# Side-chain changes in a minibinder against a Stage 0 sporulation protein A homolog

The starting design is a helical minibinder of 69 residues that rests its second and third helices against the target, a Stage 0 sporulation protein A homolog. All structures and effects on binding described here are inferred by computation, not observed in experiments.

Target sequence: MIKILIVDDSSFSQRITANLIRKFLSDVDLYFANDGQEGLEAYKSINPDYTFVDLLMPKISGKEMIEFIKKFENDAKIIVVSADVQKSVREDMEVLGIMSFINKPFNEDKAKIICDMIRNDLK

Starting design: SRRAEAIAKGVIEFFEENYDVVKKNPFLMKDWLALKILYYPMAGSFTDEEWEFIASLALKLRGKLKAAL

Modelled complex:
């Protein structure tokens, strides 16, 4: 079972992401966190194989959460999902060593691509 | 269900009618856009039970906008 953590303060967005992951990946256990602080706690408790992070969240932002995770687990497999189209935001995430950056909307075409990457990573 | 989908659509329209408030709140905007994705391109991806849950979340979202008005 692949353990995937979805960190997003929007229950609607969590449901979009979960539906798309389940459509293209089998044998997954999905976990949810509603802000960056919950996300950090869940990451440590669950030790997920992959983590999907929305950048816009209250309290601790997605970027701050990723920075904290990368400090103690530099090889963490993090997928960013963001509405922010600024090149500097994408570049900042790439410097942190994320696995992939997905511009919203997260749709079937994008989900197929990232799920194929996950399958290949697991080989 | 047809009823749950109608609730979701009604909330989408309520947000559209109050766009001036929604555009100033990035979290309300985020939820509105996500609900539209569930309702329009992903409508066929959900069971009736899942639609009842989406509708319940949509009603909570409506309450958040109403409190912000």
């Amino acid at each position: 079972m692949i353990k995937i953590l979805i960190v997003d303060d929007s229950s609607f967005s969590q449901r979009i992401t979960a539906n798309l992951i389940r459509k293209f990946l089998s044998d997954v256990d999905l976990y949810f966190a509603n802000d960056g602080q919950e996300g950090l706690e869940a990451y440590k408790s669950i030790n997920p194989d992959y983590t999907f992070v929305d950048l816009l969240m209250p309290k601790i932002s997605g970027k701050e959460m990723i920075e904290f995770i990368k400090k103690f687990e530099n090889d963490a497999k993090i997928i960013v999902v963001s509405a922010d189209v600024q090149k500097s935001v994408r570049e900042d995430m790439e410097v942190l060593g994320i696995m992939s950056f997905i511009n919203k909307p997260f749709n079937e075409d994008k989900a197929k691509i990232i799920c194929d990457m996950i399958r290949n990573d697991l080989k | 269900s047809r009823r749950a989908e109608a609730i979701a659509k009604g909330v989408i329209e309520f947000f559209e009618e109050n766009y001036d408030v929604v555009k100033k709140n990035p979290f309300l905007m985020k939820d509105w856009l996500a609900l539209k994705i569930l309702y329009y391109p992903m409508a066929g991806s959900f069971t009736d039970e899942e639609w009842e849950f989406i509708a319940s979340l949509a009603l909570k979202l409506r309450g958040k906008l109403k409190a912000a008005l």

On binder helix 2, Phe27 lies against target loops, while Lys30 forms salt bridges with target Asp8, Asp9 and Asp54. Further along, Ala34, Leu35, Ile37, Leu38 and Met42 cover the target helix that bears Phe12 and Ile16. Binder helix 3 meets the same helix through Phe53, Leu57 and Leu61.

Each round mutates the best design so far. Residues belong to the binder unless identified as the target's.

## Round 1: p.Phe46Leu

What p.Phe46Leu does to predicted binding is leave it about as it is. Phe46, in a loop, rests on target Asn19. The smaller leucine hardly reaches that residue, but Glu50 gains a hydrogen bond to it, which may compensate. The starting design is retained.

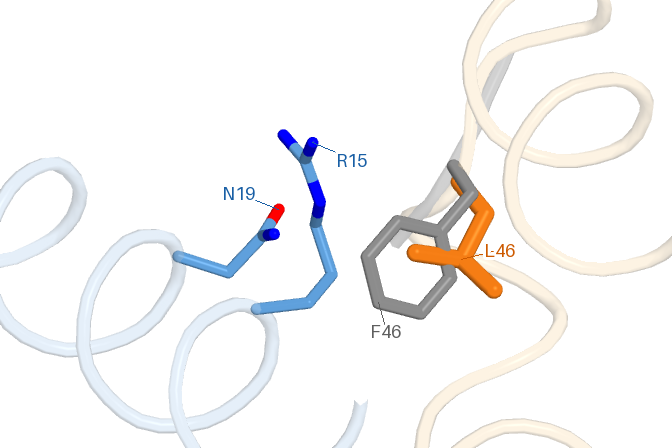
The p.Phe46Leu site near target Arg15 and Asn19, with the old side chain gray, the new one orange and target residues blue. Each close-up shows one of several predicted models, with close polar atoms joined by dashes; only those that persist from model to model count as bonds in the text.

## Round 2: p.Leu35Phe

With p.Leu35Phe, the modelled association seems to deteriorate sharply. Leu35 sits against target Phe12, and the variant has no reliable bound position. An aromatic ring is probably too bulky for this closely packed site, so leucine stays.

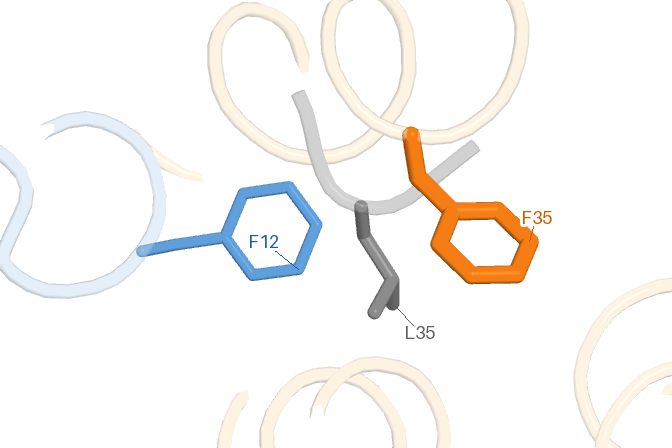
The p.Leu35Phe site beside target Phe12.

## Round 3: p.Leu35Trp + p.Ile54Gln

After p.Leu35Trp + p.Ile54Gln, the binder is predicted to hold on far more loosely than the best design so far. Its placement is again uncertain. Tryptophan may crowd target Phe12, although the polar replacement for Ile54, which only grazes target Phe12 and Arg15, could contribute. Neither mutation is kept.

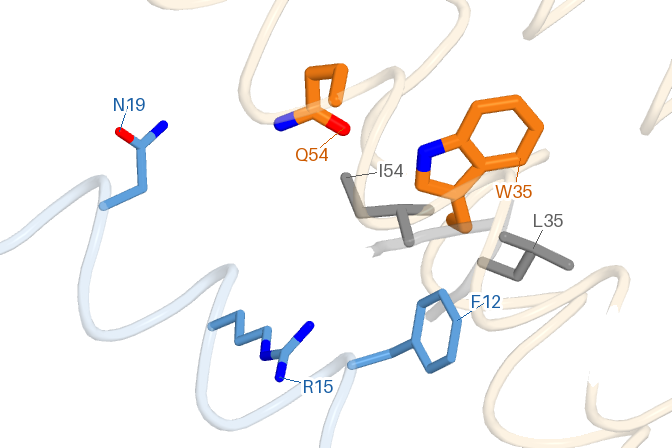
The p.Leu35Trp + p.Ile54Gln sites with target Phe12, Arg15 and Asn19.

## Round 4: p.Phe53Glu

When introduced into this binder, p.Phe53Glu greatly improves predicted binding. Phe53, on helix 3, lies against target Arg15, and glutamate replaces that packing with a salt bridge. A negative carboxylate appears to suit the positive guanidinium group better than a neutral ring does. This variant becomes the best design so far.

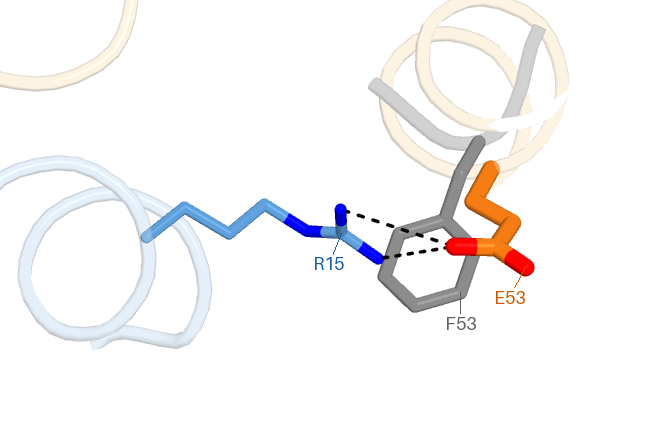
The p.Phe53Glu site beside target Arg15.

## Round 5: p.Phe27Trp + p.Ser45Thr

The p.Phe27Trp + p.Ser45Thr variant's computed engagement with the target likely fades a great deal. Tryptophan covers target Leu56, Met57 and Pro58 just as phenylalanine does, and residue 45 still only brushes target Asn19. The contacts do not explain the loss, and the pair is dropped.

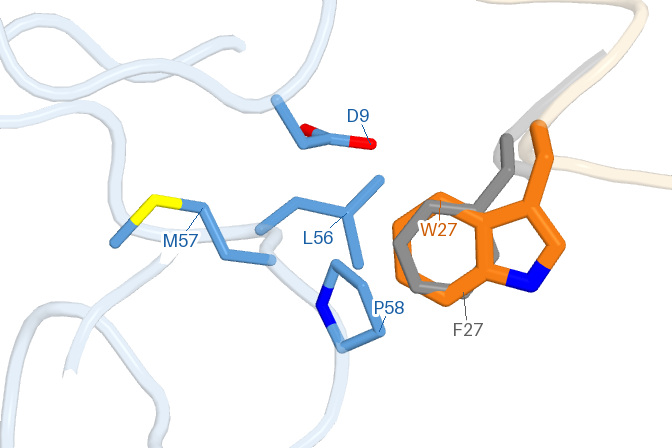
The p.Phe27Trp site with target Asp9, Leu56, Met57 and Pro58.

## Round 6: p.Ile37Met + p.Leu57Tyr

The predicted effect of p.Ile37Met + p.Leu57Tyr is to weaken binding severely. Beforehand, Ile37 meets target Ile16, and Leu57 meets target Ser11 and Phe12. Afterward, no dependable arrangement emerges. Either the flexible methionine or the bulky tyrosine might disturb the packing, and both are discarded.

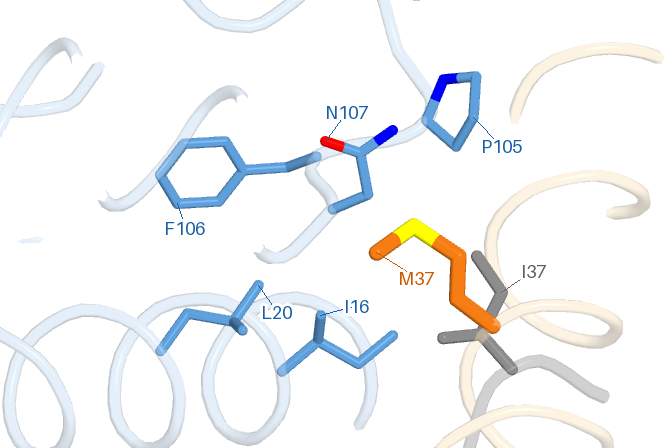
The p.Ile37Met site with target Ile16, Leu20 and Pro105.

## Round 7: p.Glu50Arg

With p.Glu50Arg, the computed association seems to worsen greatly. Glu50, on helix 3, lies just within reach of target Arg15, so arginine would bring like charges together. Repulsion is plausible, though the variant's geometry is too uncertain to show it. Glutamate stays.

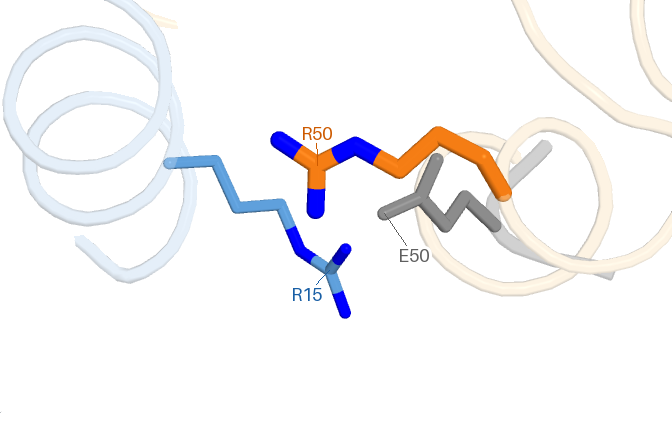
The p.Glu50Arg variant laid onto the earlier design's pose, near target Arg15.

## Round 8: p.Phe46Leu + p.Leu57Phe

After p.Phe46Leu + p.Leu57Phe, the expected grip is much looser than that of the best design so far. The variant cannot be placed reliably and is set aside. Since p.Phe46Leu is tolerated in the starting design, suspicion falls on a ring at position 57 crowding target Ser11 and Phe12, but that mutation is not tested alone.

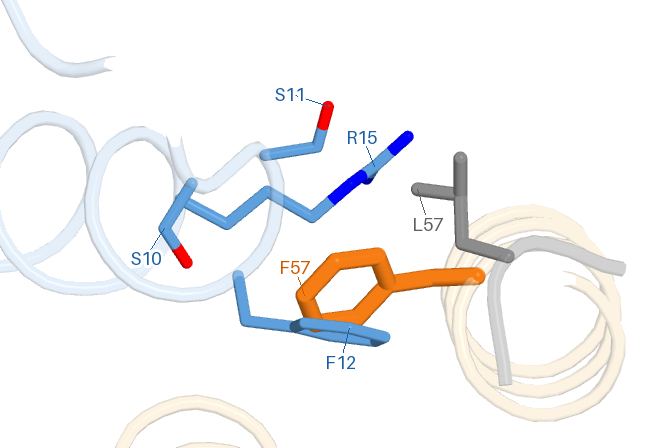
The p.Leu57Phe site overlaid on the earlier pose, with target Ser10, Ser11, Phe12 and Arg15.

## Round 9: p.Leu38Met + p.Glu50Arg

Introduced together, p.Leu38Met + p.Glu50Arg strongly impair predicted binding. Leu38 nestles against target Phe12 and Ile16, whereas the variant's contacts are unresolved. Arg50 alone produces a large loss, so little can be learned about methionine. Neither is carried forward.

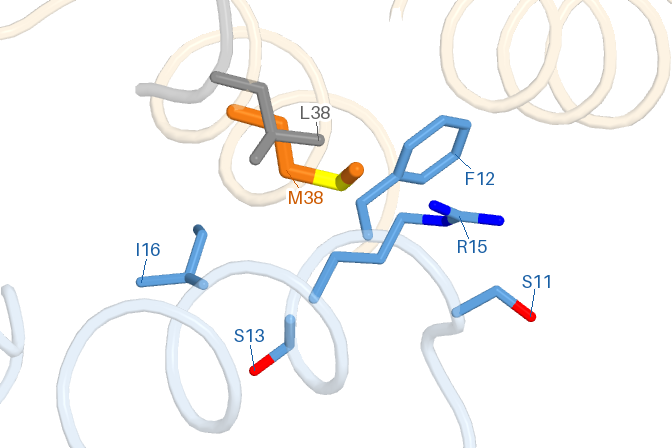
The p.Leu38Met site overlaid on the earlier pose, with target Phe12, Arg15 and Ile16.

## Round 10: p.Lys30Arg

The p.Lys30Arg variant's modelled engagement likely falls steeply. Lys30 pairs with the target's aspartate cluster and donates a hydrogen bond to the backbone of target Leu56, close to the positive target Lys104. Arginine preserves the charge yet yields no convincing complex, suggesting that its broader head fits this site poorly. Lysine stays.

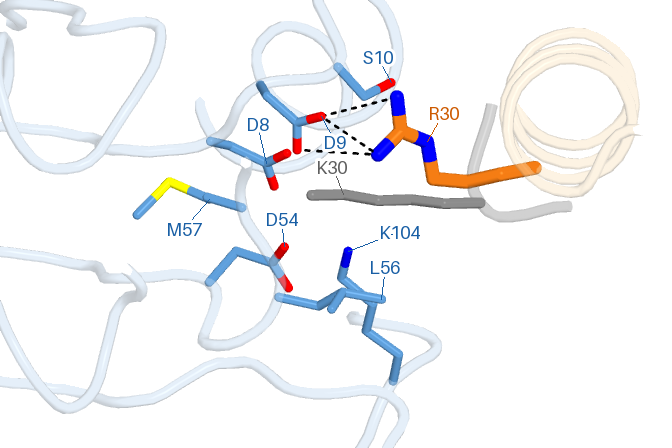
The p.Lys30Arg site among target Asp8, Asp9, Asp54, Leu56 and Lys104.

## Round 11: p.Ser45Leu + p.Leu57Asn

What p.Ser45Leu + p.Leu57Asn does to predicted binding is strengthen it. Asn57 keeps leucine's contact with target Phe12, and its amide forms a hydrogen bond to target Ser11. Leu45, at the end of helix 2, skims target Asn19 as serine does. Target Arg15 also gains packing from Leu38 and a salt bridge from Glu50.

Better polar pairing may explain the gain, although the two mutations cannot be credited separately. Both join Glu53 in the best design so far.

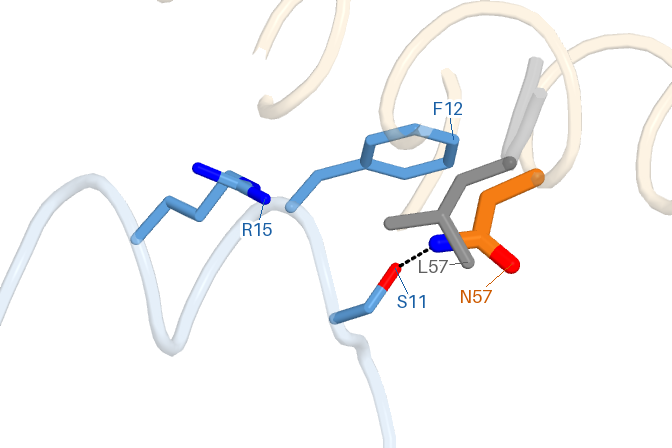
The p.Leu57Asn site with target Ser11, Phe12 and Arg15.

## Round 12: p.Glu5Lys

With p.Glu5Lys, the predicted association seems to deteriorate severely. Glu5, on helix 1, has no persistent contact with the target, yet reversing its charge leaves the binder without a clear placement. The contacts offer no explanation, and the variant is rejected.

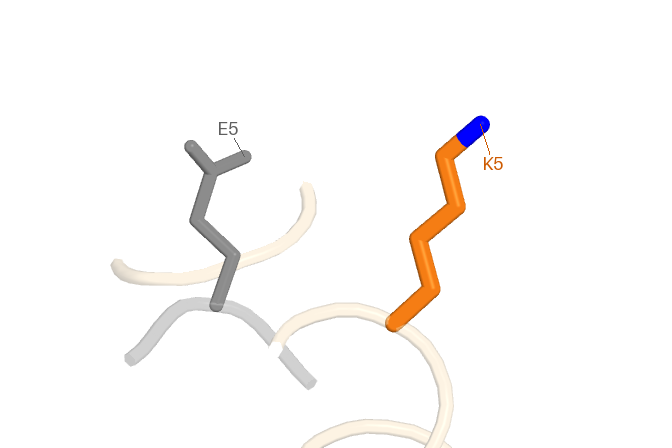
The p.Glu5Lys site overlaid on the earlier pose, with no target residue close enough to draw.

## Round 13: p.Phe27Arg + p.Lys30Asp

After p.Phe27Arg + p.Lys30Asp, the modelled binder holds on far more loosely than the best design so far. Arg27 trades packing against target Leu56, Met57 and Pro58 for a salt bridge to target Asp9. Asp30 loses lysine's salt bridges and backbone hydrogen bond, merely grazing target Ala83 and Lys104. The bridge from Glu50 to target Arg15 also disappears.

The new ion pair probably cannot repay these losses, especially with a negative side chain near an acidic cluster. Both mutations are dropped.

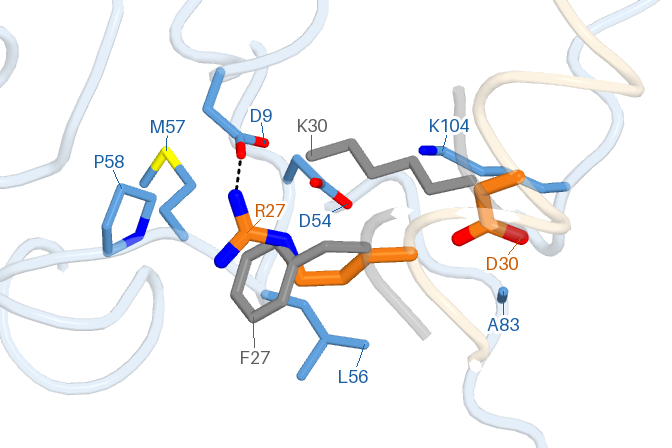
The p.Phe27Arg + p.Lys30Asp sites with target Asp9, Asp54, Leu56, Met57, Pro58, Ala83 and Lys104.

## Round 14: p.Glu5Arg + p.Ser56Asp

When introduced into this binder, p.Glu5Arg + p.Ser56Asp greatly impair computed binding. Neither original residue touches the target consistently, and the variant's position is uncertain, so the cause remains open. Neither mutation is kept.

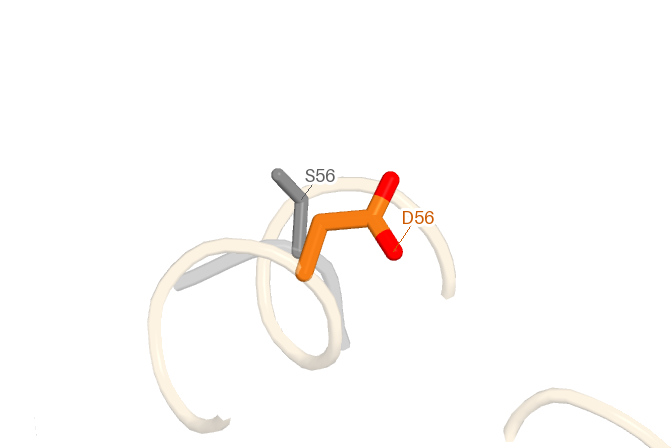
The p.Ser56Asp site overlaid on the earlier pose, with no target residue close enough to draw.

## Round 15: p.Asp31Val + p.Leu61Met

The p.Asp31Val + p.Leu61Met variant's predicted engagement likely fades sharply. Both original residues lie against target Phe12, and Asp31 also forms a hydrogen bond with target Ser10. Valine's side chain cannot make that bond, but without a trustworthy complex or separate tests, the loss cannot be assigned to it. The pair is discarded.

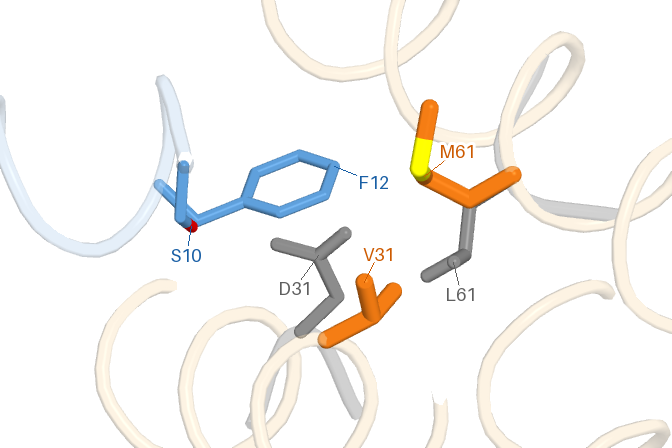
The p.Asp31Val + p.Leu61Met sites overlaid on the earlier pose, with target Ser10 and Phe12.

## Round 16: p.Phe27Glu + p.Leu61Met

The expected effect of p.Phe27Glu + p.Leu61Met is much weaker binding. No well-defined complex results. Glutamate would remove the nonpolar cover from target Leu56, Met57 and Pro58 and put negative charge near target Asp9. Met61 may also fit poorly against target Phe12. Neither is retained.

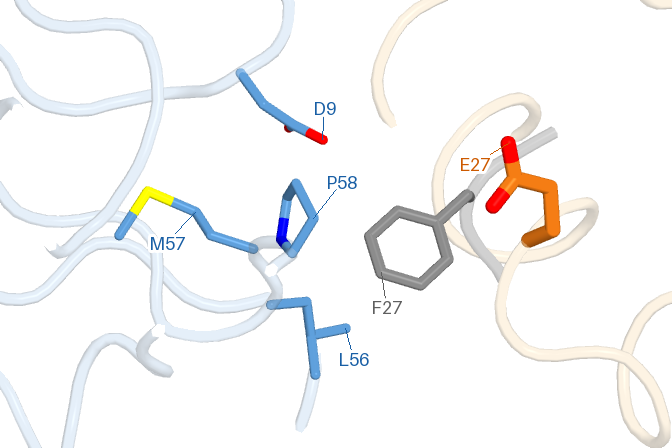
The p.Phe27Glu site with target Asp9, Leu56, Met57 and Pro58.

## Round 17: p.Asp31Tyr

With p.Asp31Tyr, the modelled association seems to weaken greatly. Tyrosine lies against target Asp9 and Ser10, and its hydrogen bond goes to the former instead of the latter. Both residue 31 and Leu61 lose contact with target Phe12, suggesting that the large ring unsettles the surrounding packing. Aspartate stays.

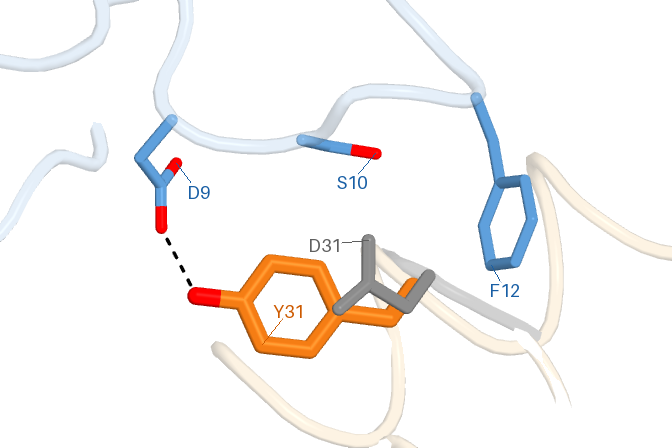
The p.Asp31Tyr site with target Asp9, Ser10 and Phe12.

## Round 18: p.Glu5Lys + p.Phe46Leu

After p.Glu5Lys + p.Phe46Leu, the binder is predicted to hold on more tightly than the best design so far, and both mutations are kept. Lys5 makes no lasting target contact, but Leu46 settles against target Arg15, which Phe46 only brushes. Met42 shifts from target Asn19 to target Leu20, and Ile54 leaves target Arg15. Leu45 gains a backbone hydrogen bond with target Asn19 and packing against target Lys23.

Alone, p.Glu5Lys is strongly unfavorable in this same background, while p.Phe46Leu is neutral in the starting design. Their effects therefore appear to depend on the surrounding sequence, perhaps through repacking near the loop.

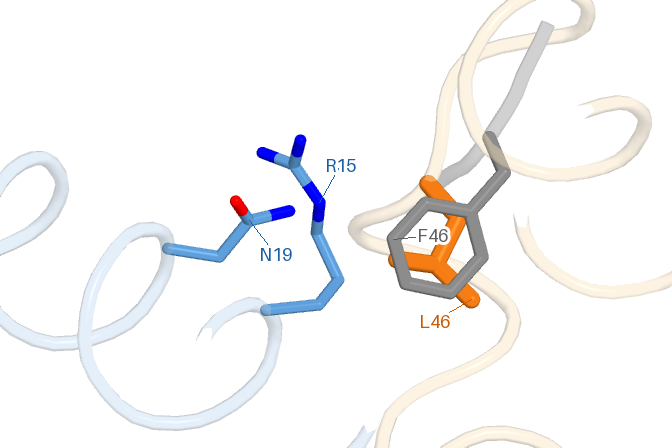
The p.Phe46Leu site with target Arg15 and Asn19.

## The resulting design and what the target favors

The best design overall carries p.Glu5Lys + p.Ser45Leu + p.Phe46Leu + p.Phe53Glu + p.Leu57Asn. Its interface is modelled with confidence, and its predicted binding is far better than that of the start.

Final design: SRRAKAIAKGVIEFFEENYDVVKKNPFLMKDWLALKILYYPMAGLLTDEEWEEIASNALKLRGKLKAAL

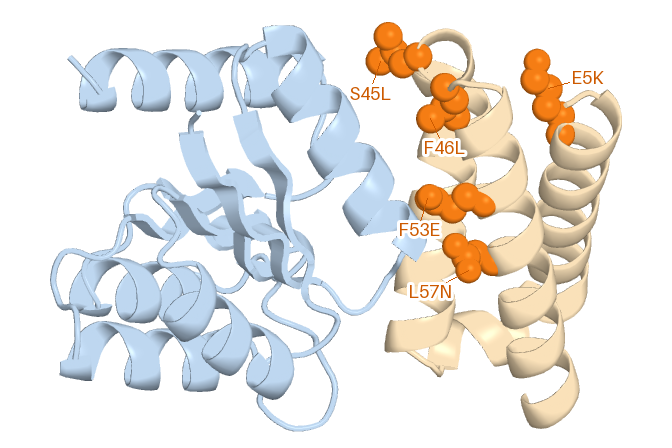
The whole final complex, with the target pale blue, the binder pale orange and side chains that differ from the start as orange spheres.

On binder helix 2, the predictions favor lysine at position 30 for the target's aspartate cluster, phenylalanine at 27 for the adjacent nonpolar loop, and aspartate at 31 for target Ser10. Around target Phe12 and Ile16, they favor keeping the nonaromatic, hydrophobic surface of Ala34, Leu35, Ile37, Leu38, Met42, Ile54 and Leu61.

Beside that surface, they favor polar partners. Glutamates at 50 and 53 pair with target Arg15, with Glu53 giving the clearest individual gain, and asparagine at 57 pairs with target Ser11. Support for Asn57, as for Leu45 and Leu46, comes only from combinations.

The predictions argue against aromatic bulk at 31 and 35, and possibly at 57, against positive charge at 50, and against replacing Lys30 even with arginine. Replacements for Phe27 also fare poorly, though none is tested alone. Overall, this target appears to want closely fitting hydrophobic side chains, flanked by polar ones matched to their partners in both charge and size.